The target is the large ribosomal subunit protein uL22 from an unclassified Candidatus Omnitrophota bacterium, and the sequence used may represent one domain of it. The binding site spans helical segments and their adjoining loops, where hydrophobic side chains lie among several lysines. The binder is a 116-residue nanobody, numbered sequentially along its chain and not by an antibody scheme. All structures and effects described here are computed, and none has been confirmed by experiment.

Target sequence: MIAKAKAKYLRISPQKIRLVTVLLKGMSTEKALAVLKSMNKKGAVYLEKVLHSAIANAKNRGFKEDKLFISKVTADPGPVLKRYRAASFGRATTIRKRTSHVLVELDTKEETLSKTNKGR

Starting nanobody: EVQLVESGGGLVQAGGSLGLSCSASGLTFSKTIAGWYRQAPGKQREFVARILTNGKILYADTVKGRFTISRDNAKNTVYLQMNSLKPEDTAVYYCSSVSLDEGLYWGQGTLVTVSS

Computed backbone of the complex, before any changes:
């Protein structure tokens, strides 16, 4: 793992986000962005933003963007938010709003650093 | 009810070609990310090819230049043309469909065997 980014308290269920994370694992960041752009949905937008943050972190560490791939992408349950909404005849109902915590980790296909450490 | 049905699998000699198709009912492929995955015995299911809702196509590096994915929206069918087949291409090939509105669906798979 050479770079990562997280987003917490996203207003989308982990089950829905995991439909997307399954597509992204092991993909190059270029291919992953293409997938996310095509989905045009809130869950994909959240992941696209997190992925851009992870790419920026990798670039700040000197890694080439075209060599990056997603080594780990997870969606974990966040807090369930409860809201109360008026119902008919003075009754109220409880609305449950699921949230998610998302992690994206990147690695590189470039080998230069690991070879120098192994040398003897 | 969503149903994806693959066809076209079989036995082929190394260097040969084979075409797979996947017909969908209960969903519209052009509104989803459609694709092909494969699973060799004892290995995890791996990505092969994908066609996005905007028509952009992505391939796994191991099949790029040899495999071609296409979609016929009028027939609601996705194809995988496989050329220059190698024994390591031997696997069960699965059609897939993903969207945040519909969810993730898999076909039952079609076996492709490439003999040396």
């Amino acid at each position: 793992m050479i770079a990562k980014a997280k987003a917490k308290y996203l207003r989308i269920s982990p089950q829905k986000i995991r439909l997307v994370t399954v597509l992204l694992k092991g993909m190059s960041t270029e291919k992953a962005l293409a997938v996310l752009k095509s989905m045009n949905k809130k869950g994909a937008v959240y992941l696209e933003k997190v992925l851009h943050s992870a790419i920026a972190n990798a670039k700040n560490r000197g890694f080439k963007e075209d060599k990056l791939f997603i080594s780990k992408v997870t969606a974990d349950p966040g807090p369930v938010l409860k809201r109360y909404r008026a119902a008919s005849f003075g009754r109220a109902t409880t609305i449950r709003k699921r949230t998610s915590h998302v992690l994206v980790e990147l690695d590189t296909k470039e080998e230069t650093l690991s070879k120098t450490n192994k040398g003897r | 009810e969503v149903q994806l049905v693959e066809s076209g699998g079989g036995l082929v000699q190394a260097g040969g070609s084979l075409g797979l198709s996947c017909s969908a009912s209960g969903l519209t492929f052009s509104k989803t990310i459609a694709g092909w995955y494969r699973q060799a015995p004892g290995k995890q299911r791996e990505f092969v090819a994908r066609i996005l809702t905007n028509g952009k196509i992505l391939y796994a590096d191991t099949v790029k230049g040899r495999f071609t994915i296409s979609r016929d929206n009028a027939k609601n069918t996705v194809y995988l043309q496989m050329n220059s087949l190698k024994p390591e291409d031997t696997a069960v090939y699965y059609c897939s469909s993903v969207s945040l509105d519909e969810g993730l669906y898999w076909g039952q798979g079609t076996l492709v065997t490439v003999s040396s």

In the starting complex, the binder's CDR2 lies along a target helix, with Leu52 and Leu58 covering the stretch from target Lys31 to Ser38 and Thr53 hydrogen bonding to the Ser38 backbone. In CDR3, Val98 and Leu100 meet a neighboring helix carrying target Leu19, Val20 and Leu23, while Ile33 of CDR1 rests on target Met39. Two salt bridges join binder Asp61 to target Lys31 and binder Asp101 to target Lys41. Each design below makes one edit to the running best, which is initially this starting nanobody.

The first design changes Leu100 to Trp in CDR3 and is predicted to strengthen binding. Leucine contacts target Lys16, Leu19, Val20, Lys41 and Gly43. Tryptophan gives up Leu19 but keeps the rest, reaches Ile12 and Met39, and adds a backbone hydrogen bond with Lys16. Elsewhere, binder Phe47 meets target Met27 and binder Leu104 meets target Val22. The broad indole ring probably covers more of this surface, which includes the aliphatic stems of the lysines. Trp100 is carried forward.

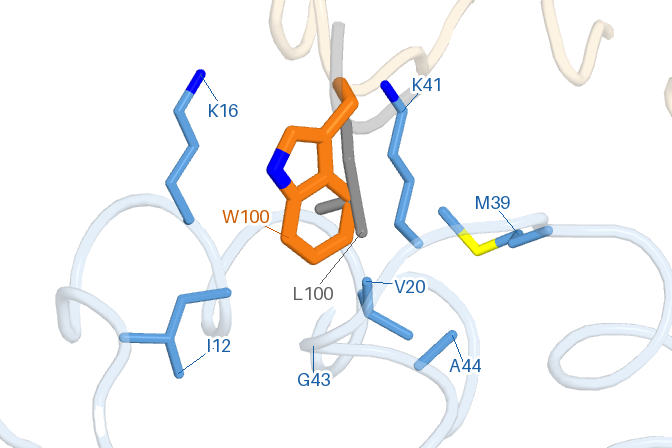
Leu100 to Trp, with the old side chain in gray, the new one in orange, and target Ile12, Lys16, Val20, Met39, Lys41, Gly43 and Ala44 in blue. Each close-up shows one of several predicted models, with close polar atoms joined by dashes; the text counts only contacts that most of the models share.

Changing the adjacent Ser99 to Tyr is predicted to be strongly deleterious. The serine only grazes target Leu19, and the tyrosine design yields no reliable binding arrangement, so its contacts cannot be assessed. A large ring here may disturb the shape of CDR3, although this is conjecture. Ser99 stays.

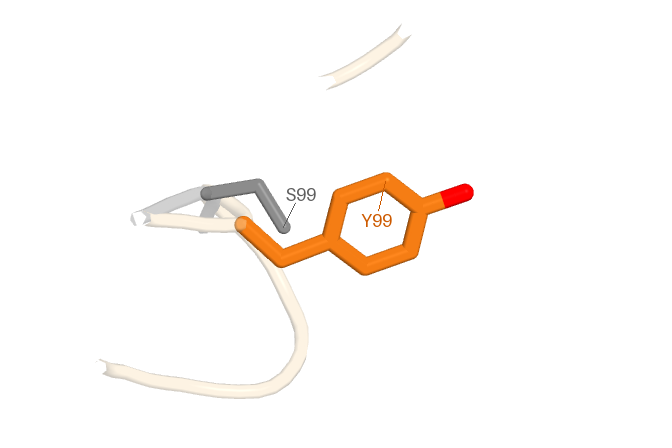
Ser99 to Tyr, overlaid on the earlier design's pose, with no target residue near enough to be drawn.

With Arg50 to Leu in CDR2, computed binding goes up. In the running best, the arginine lies against target Leu23 and hydrogen bonds to its backbone, whereas leucine makes only marginal contact with target Met27 and Val35. The gains appear in the binder's framework: Tyr37 takes over both the packing and the backbone hydrogen bond at Leu23, and Phe47 extends to target Lys31. Removing a long, charged side chain from these hydrophobic surroundings plausibly lets the framework settle against the target. The running best now carries Leu50 and Trp100.

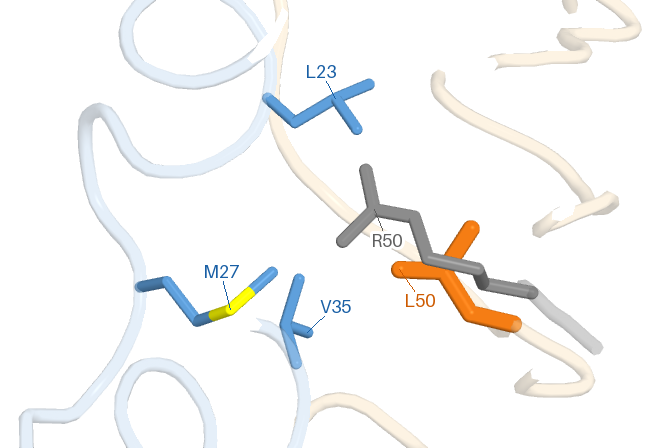
Arg50 to Leu, shown with target Leu23, Met27 and Val35.

Leu58 to Ala, also in CDR2, is predicted to destabilize the complex substantially. Leucine rests on target Lys31 and Ala34, while alanine retains only a faint contact with Lys31. A methyl group appears too short to cover this part of the helix, and the edit is dropped.

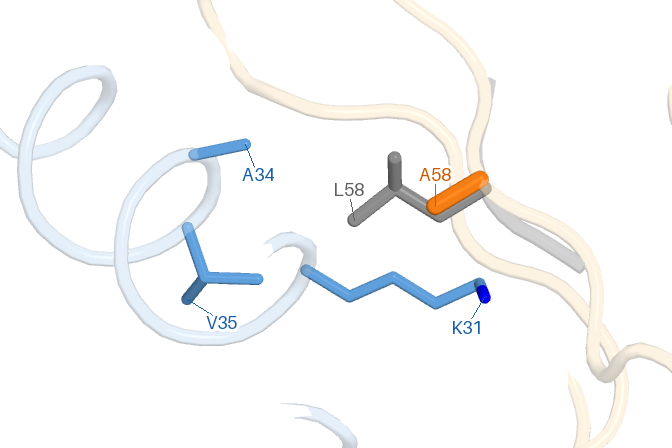
Leu58 to Ala, shown with target Lys31, Ala34 and Val35.

The next design changes Val98 to Asp in CDR3, and computed binding falls sharply. Valine sits against target Leu19 and Leu23; with aspartate, the nanobody cannot be placed on the target with confidence. The likely difficulty is the cost of stripping water from a carboxylate and burying it against leucines, which offer no compensating charge. The running best is unchanged.

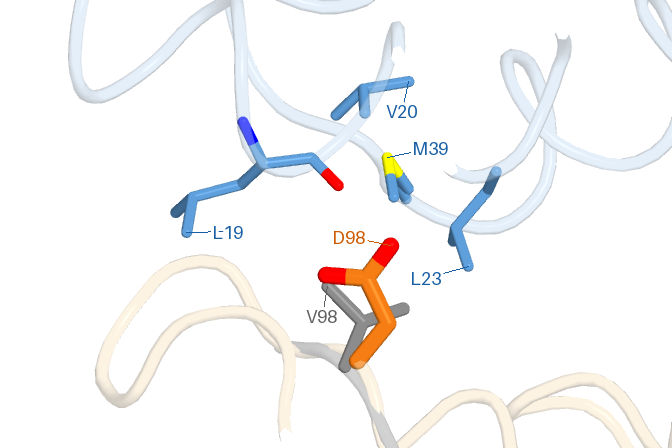
Val98 to Asp, overlaid on the earlier design's pose, with target Leu19, Val20, Leu23 and Met39.

Gly103 to Ser, further along CDR3, is predicted to diminish binding. Glycine just brushes target Leu19, and serine makes no consistent contact with the target. The visible losses are at binder Trp100, which gives up its backbone hydrogen bond with Lys16 and a contact with target Ala44 that it has in the running best. Glycine can adopt backbone angles unfavorable to other residues, so it may help the loop hold Trp100 in place. Gly103 is retained.

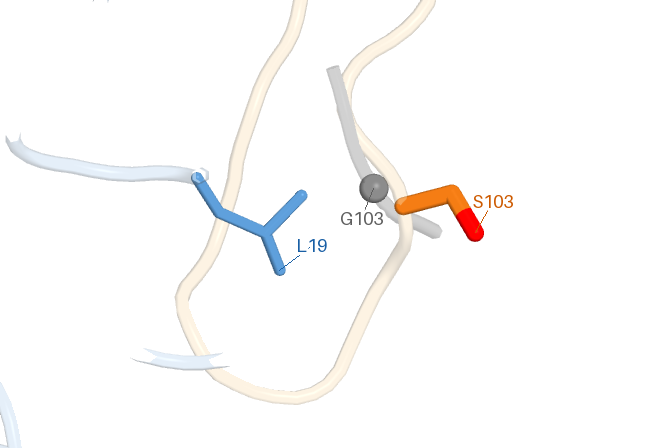
Gly103 to Ser, shown with target Leu19.

Leu58 to Arg is predicted to weaken binding greatly. Arginine still lies against target Lys31 but loses the leucine's contact with Ala34, and binder Trp100 also parts from target Ala44. A positive charge beside Lys31 may be unfavorable, but the failure to cover Ala34, shared with the alanine design, is the simpler explanation. The edit is not kept.

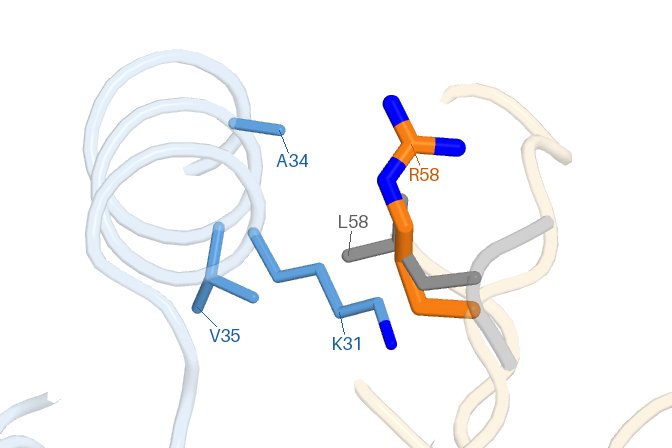
Leu58 to Arg, shown with target Lys31, Ala34 and Val35.

When Gly103 is changed to Phe, computed binding goes down. Despite its size, phenylalanine makes no more than the glancing contact with target Leu19 that glycine already has. Binder Trp100 again loses Ala44 and the hydrogen bond with Lys16. The same losses with a small polar residue and a large nonpolar one suggest that the removal of glycine itself is responsible. The running best stands.

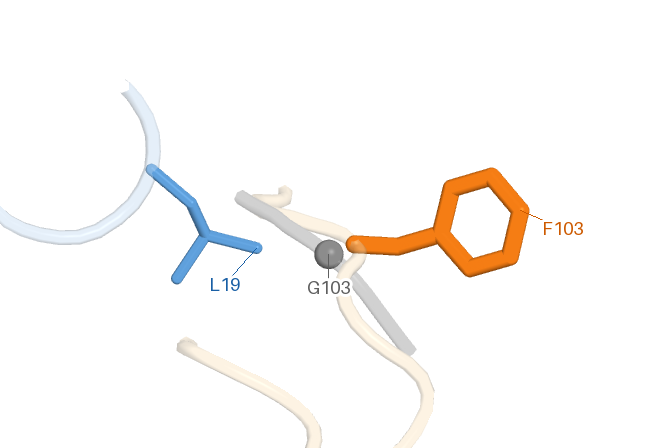
Gly103 to Phe, shown with target Leu19.

In CDR2, Leu52 to Tyr is predicted to be highly deleterious. Leucine fits against target Ala34, Val35 and Ser38, whereas the tyrosine design has no dependable docked structure. A rigid phenol ring may be too large for a position so close to the helix, though there are no new contacts with which to check this. Leu52 remains.

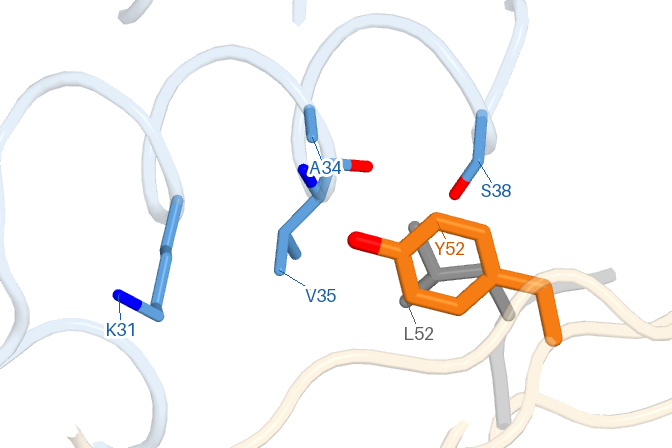
Leu52 to Tyr, overlaid on the earlier design's pose, with target Lys31, Ala34, Val35 and Ser38.

Gly103 to Trp is predicted to destabilize the complex severely. Like glycine, the new tryptophan hardly reaches target Leu19. Binder Trp100 loses the Lys16 hydrogen bond and the Ala44 contact, as in the other designs at this position, and now also loses target Met39. The bulkiest replacement thus seems to displace Trp100 furthest while adding no useful packing of its own. It is discarded.

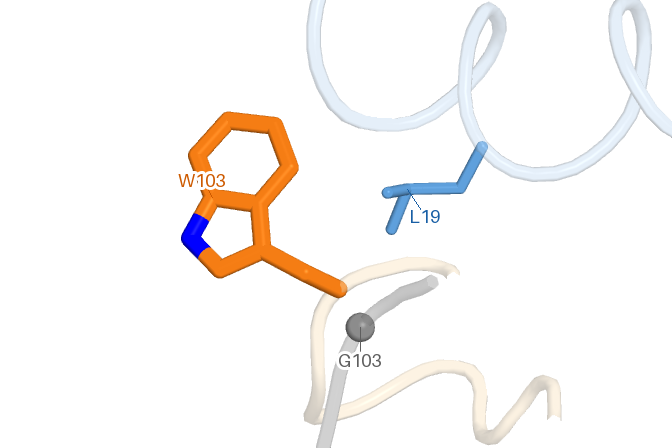
Gly103 to Trp, shown with target Leu19.

Computed binding goes down with Leu52 to Met. Methionine touches the same target residues as leucine, namely Ala34, Val35 and Ser38, so the contacts do not explain the result. Its unbranched, more flexible chain may fit less snugly or cost more to immobilize. The running best keeps leucine.

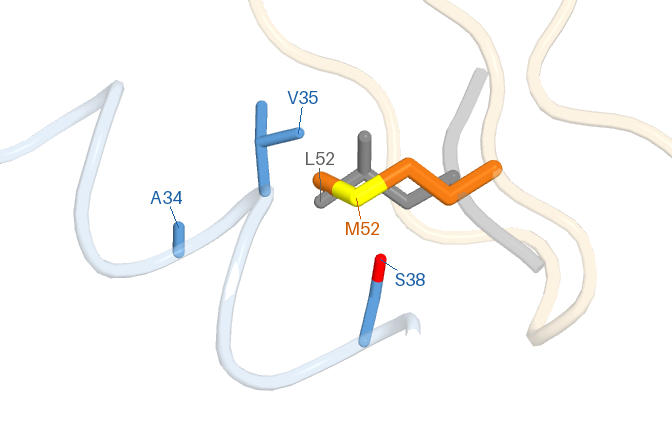
Leu52 to Met, shown with target Ala34, Val35 and Ser38.

Leu58 to Thr is predicted to diminish binding markedly and is set aside. The shorter, more polar threonine keeps the contact with target Lys31 but not that with Ala34. Alanine, arginine and threonine differ widely in chemistry, yet all lose Ala34 and all incur a large predicted penalty. This suggests that the position needs a nonpolar side chain shaped to span both target residues.

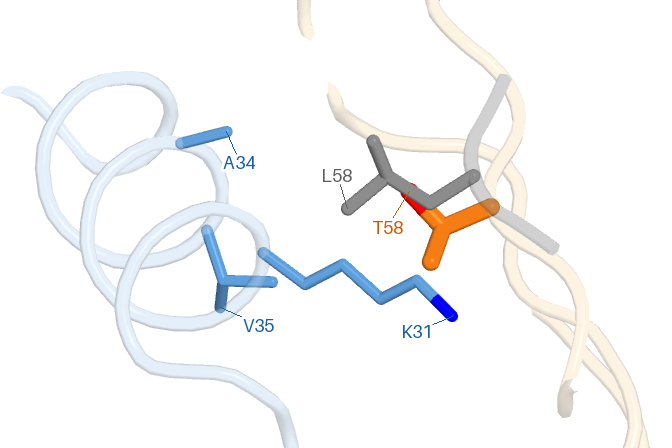
Leu58 to Thr, shown with target Lys31, Ala34 and Val35.

With Leu52 to Trp, computed binding drops steeply. Tryptophan keeps target Val35 and Ser38 but loses Ala34. Binder Thr53 no longer hydrogen bonds to the Ser38 backbone, and binder Trp100 loses target Ala44; a new contact between binder Trp106 and target Val22 does not compensate. Together with the tyrosine result, this suggests that a large ring at position 52 pushes CDR2 out of its fit along the helix. The edit is not adopted.

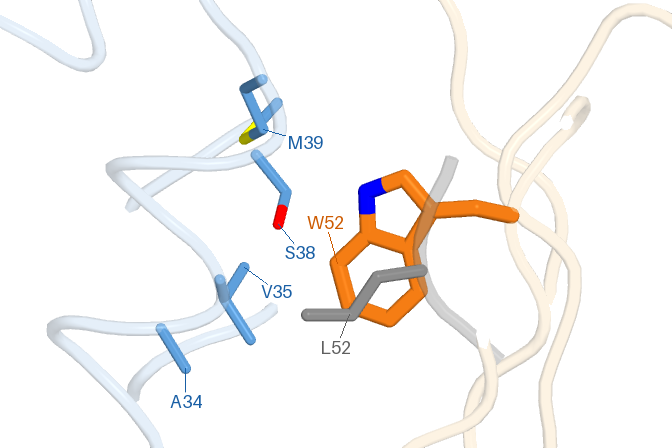
Leu52 to Trp, shown with target Ala34, Val35, Ser38 and Met39.

Leu52 to Thr is predicted to weaken binding. Of the leucine's three target partners, threonine retains only Ser38. Binder Leu50 now packs against target Val35, but the Ala34 contact at position 52 is gone. The position appears sensitive to both size and shape, with smaller or more flexible side chains costing less than aromatic ones. Leu52 is again retained.

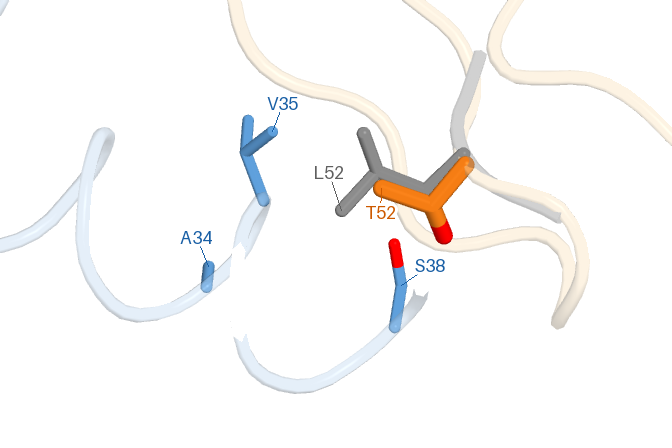
Leu52 to Thr, shown with target Ala34, Val35 and Ser38.

Val98 to Phe in CDR3 is predicted to boost binding. Valine contacts target Leu19 and Leu23; phenylalanine keeps Leu23 and exchanges Leu19 for Val20 and Met39. The ring thereby bridges two helical segments, probably filling hydrophobic space that valine cannot reach. This reading also fits the poor predicted result with aspartate at the same position. Phe98 joins Leu50 and Trp100 in the running best.

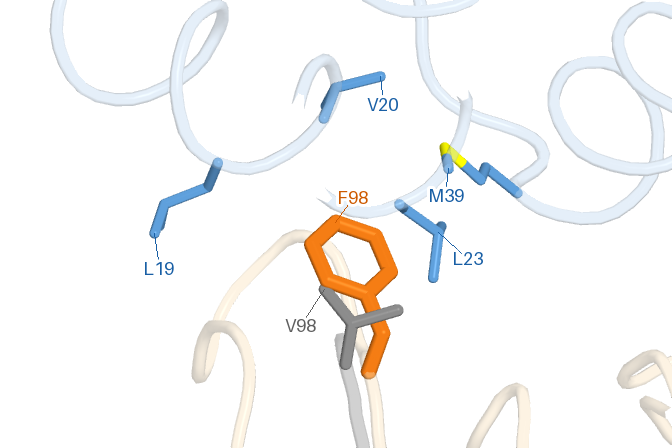
Val98 to Phe, shown with target Leu19, Val20, Leu23 and Met39.

Trp100 to Gln is predicted to be strongly deleterious. Tryptophan contacts target Ile12, Lys16, Val20, Met39, Lys41, Gly43 and Ala44, and makes the backbone hydrogen bond with Lys16. Glutamine loses that bond and touches only target Asn40 and Lys41. The smaller, polar side chain appears to leave the hydrophobic surface uncovered, consistent with the earlier advantage of tryptophan over leucine. Trp100 is kept.

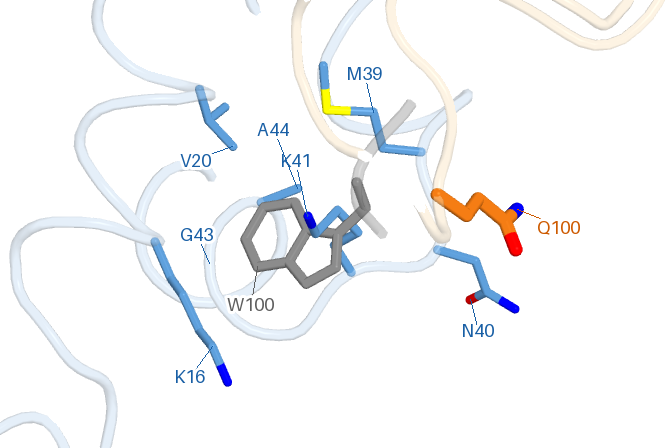
Trp100 to Gln, shown with target Lys16, Val20, Met39, Asn40, Lys41, Gly43 and Ala44.

The best design overall combines Arg50 to Leu, Val98 to Phe and Leu100 to Trp. It is predicted to bind far more strongly than the starting nanobody, and its interface is modelled with confidence.

Final nanobody: EVQLVESGGGLVQAGGSLGLSCSASGLTFSKTIAGWYRQAPGKQREFVALILTNGKILYADTVKGRFTISRDNAKNTVYLQMNSLKPEDTAVYYCSSFSWDEGLYWGQGTLVTVSS

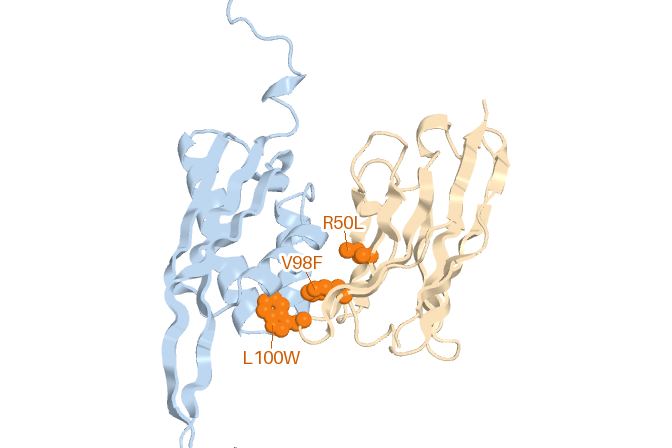
The whole final complex, with the target in pale blue, the binder in pale orange and the side chains that differ from the start as orange spheres.

For this target, the predictions favor large aromatic side chains at two CDR3 positions: Phe98 against target Val20, Leu23 and Met39, and Trp100 across the surface running from Ile12 and Lys16 to Gly43 and Ala44. In CDR2 they favor leucine, with Leu52 on target Ala34, Val35 and Ser38, and Leu58 spanning Lys31 and Ala34. Leucine is also preferred to arginine at position 50, apparently because it lets framework Tyr37 and Phe47 engage target Leu23, Met27 and Lys31. The favored design retains the Thr53 hydrogen bond to target Ser38 and has salt bridges from Asp61 to target Lys31 and Lys109 and from Asp101 to target Lys41, although these binder positions are not tested by edits. The predictions argue against a negative charge at 98, a smaller polar residue at 100, aromatic rings or looser-fitting side chains at 52, and any residue at 58 that leaves Ala34 uncovered. They also favor keeping Ser99 and Gly103, which hardly touch the target but may preserve the loop shape that presents Phe98 and Trp100.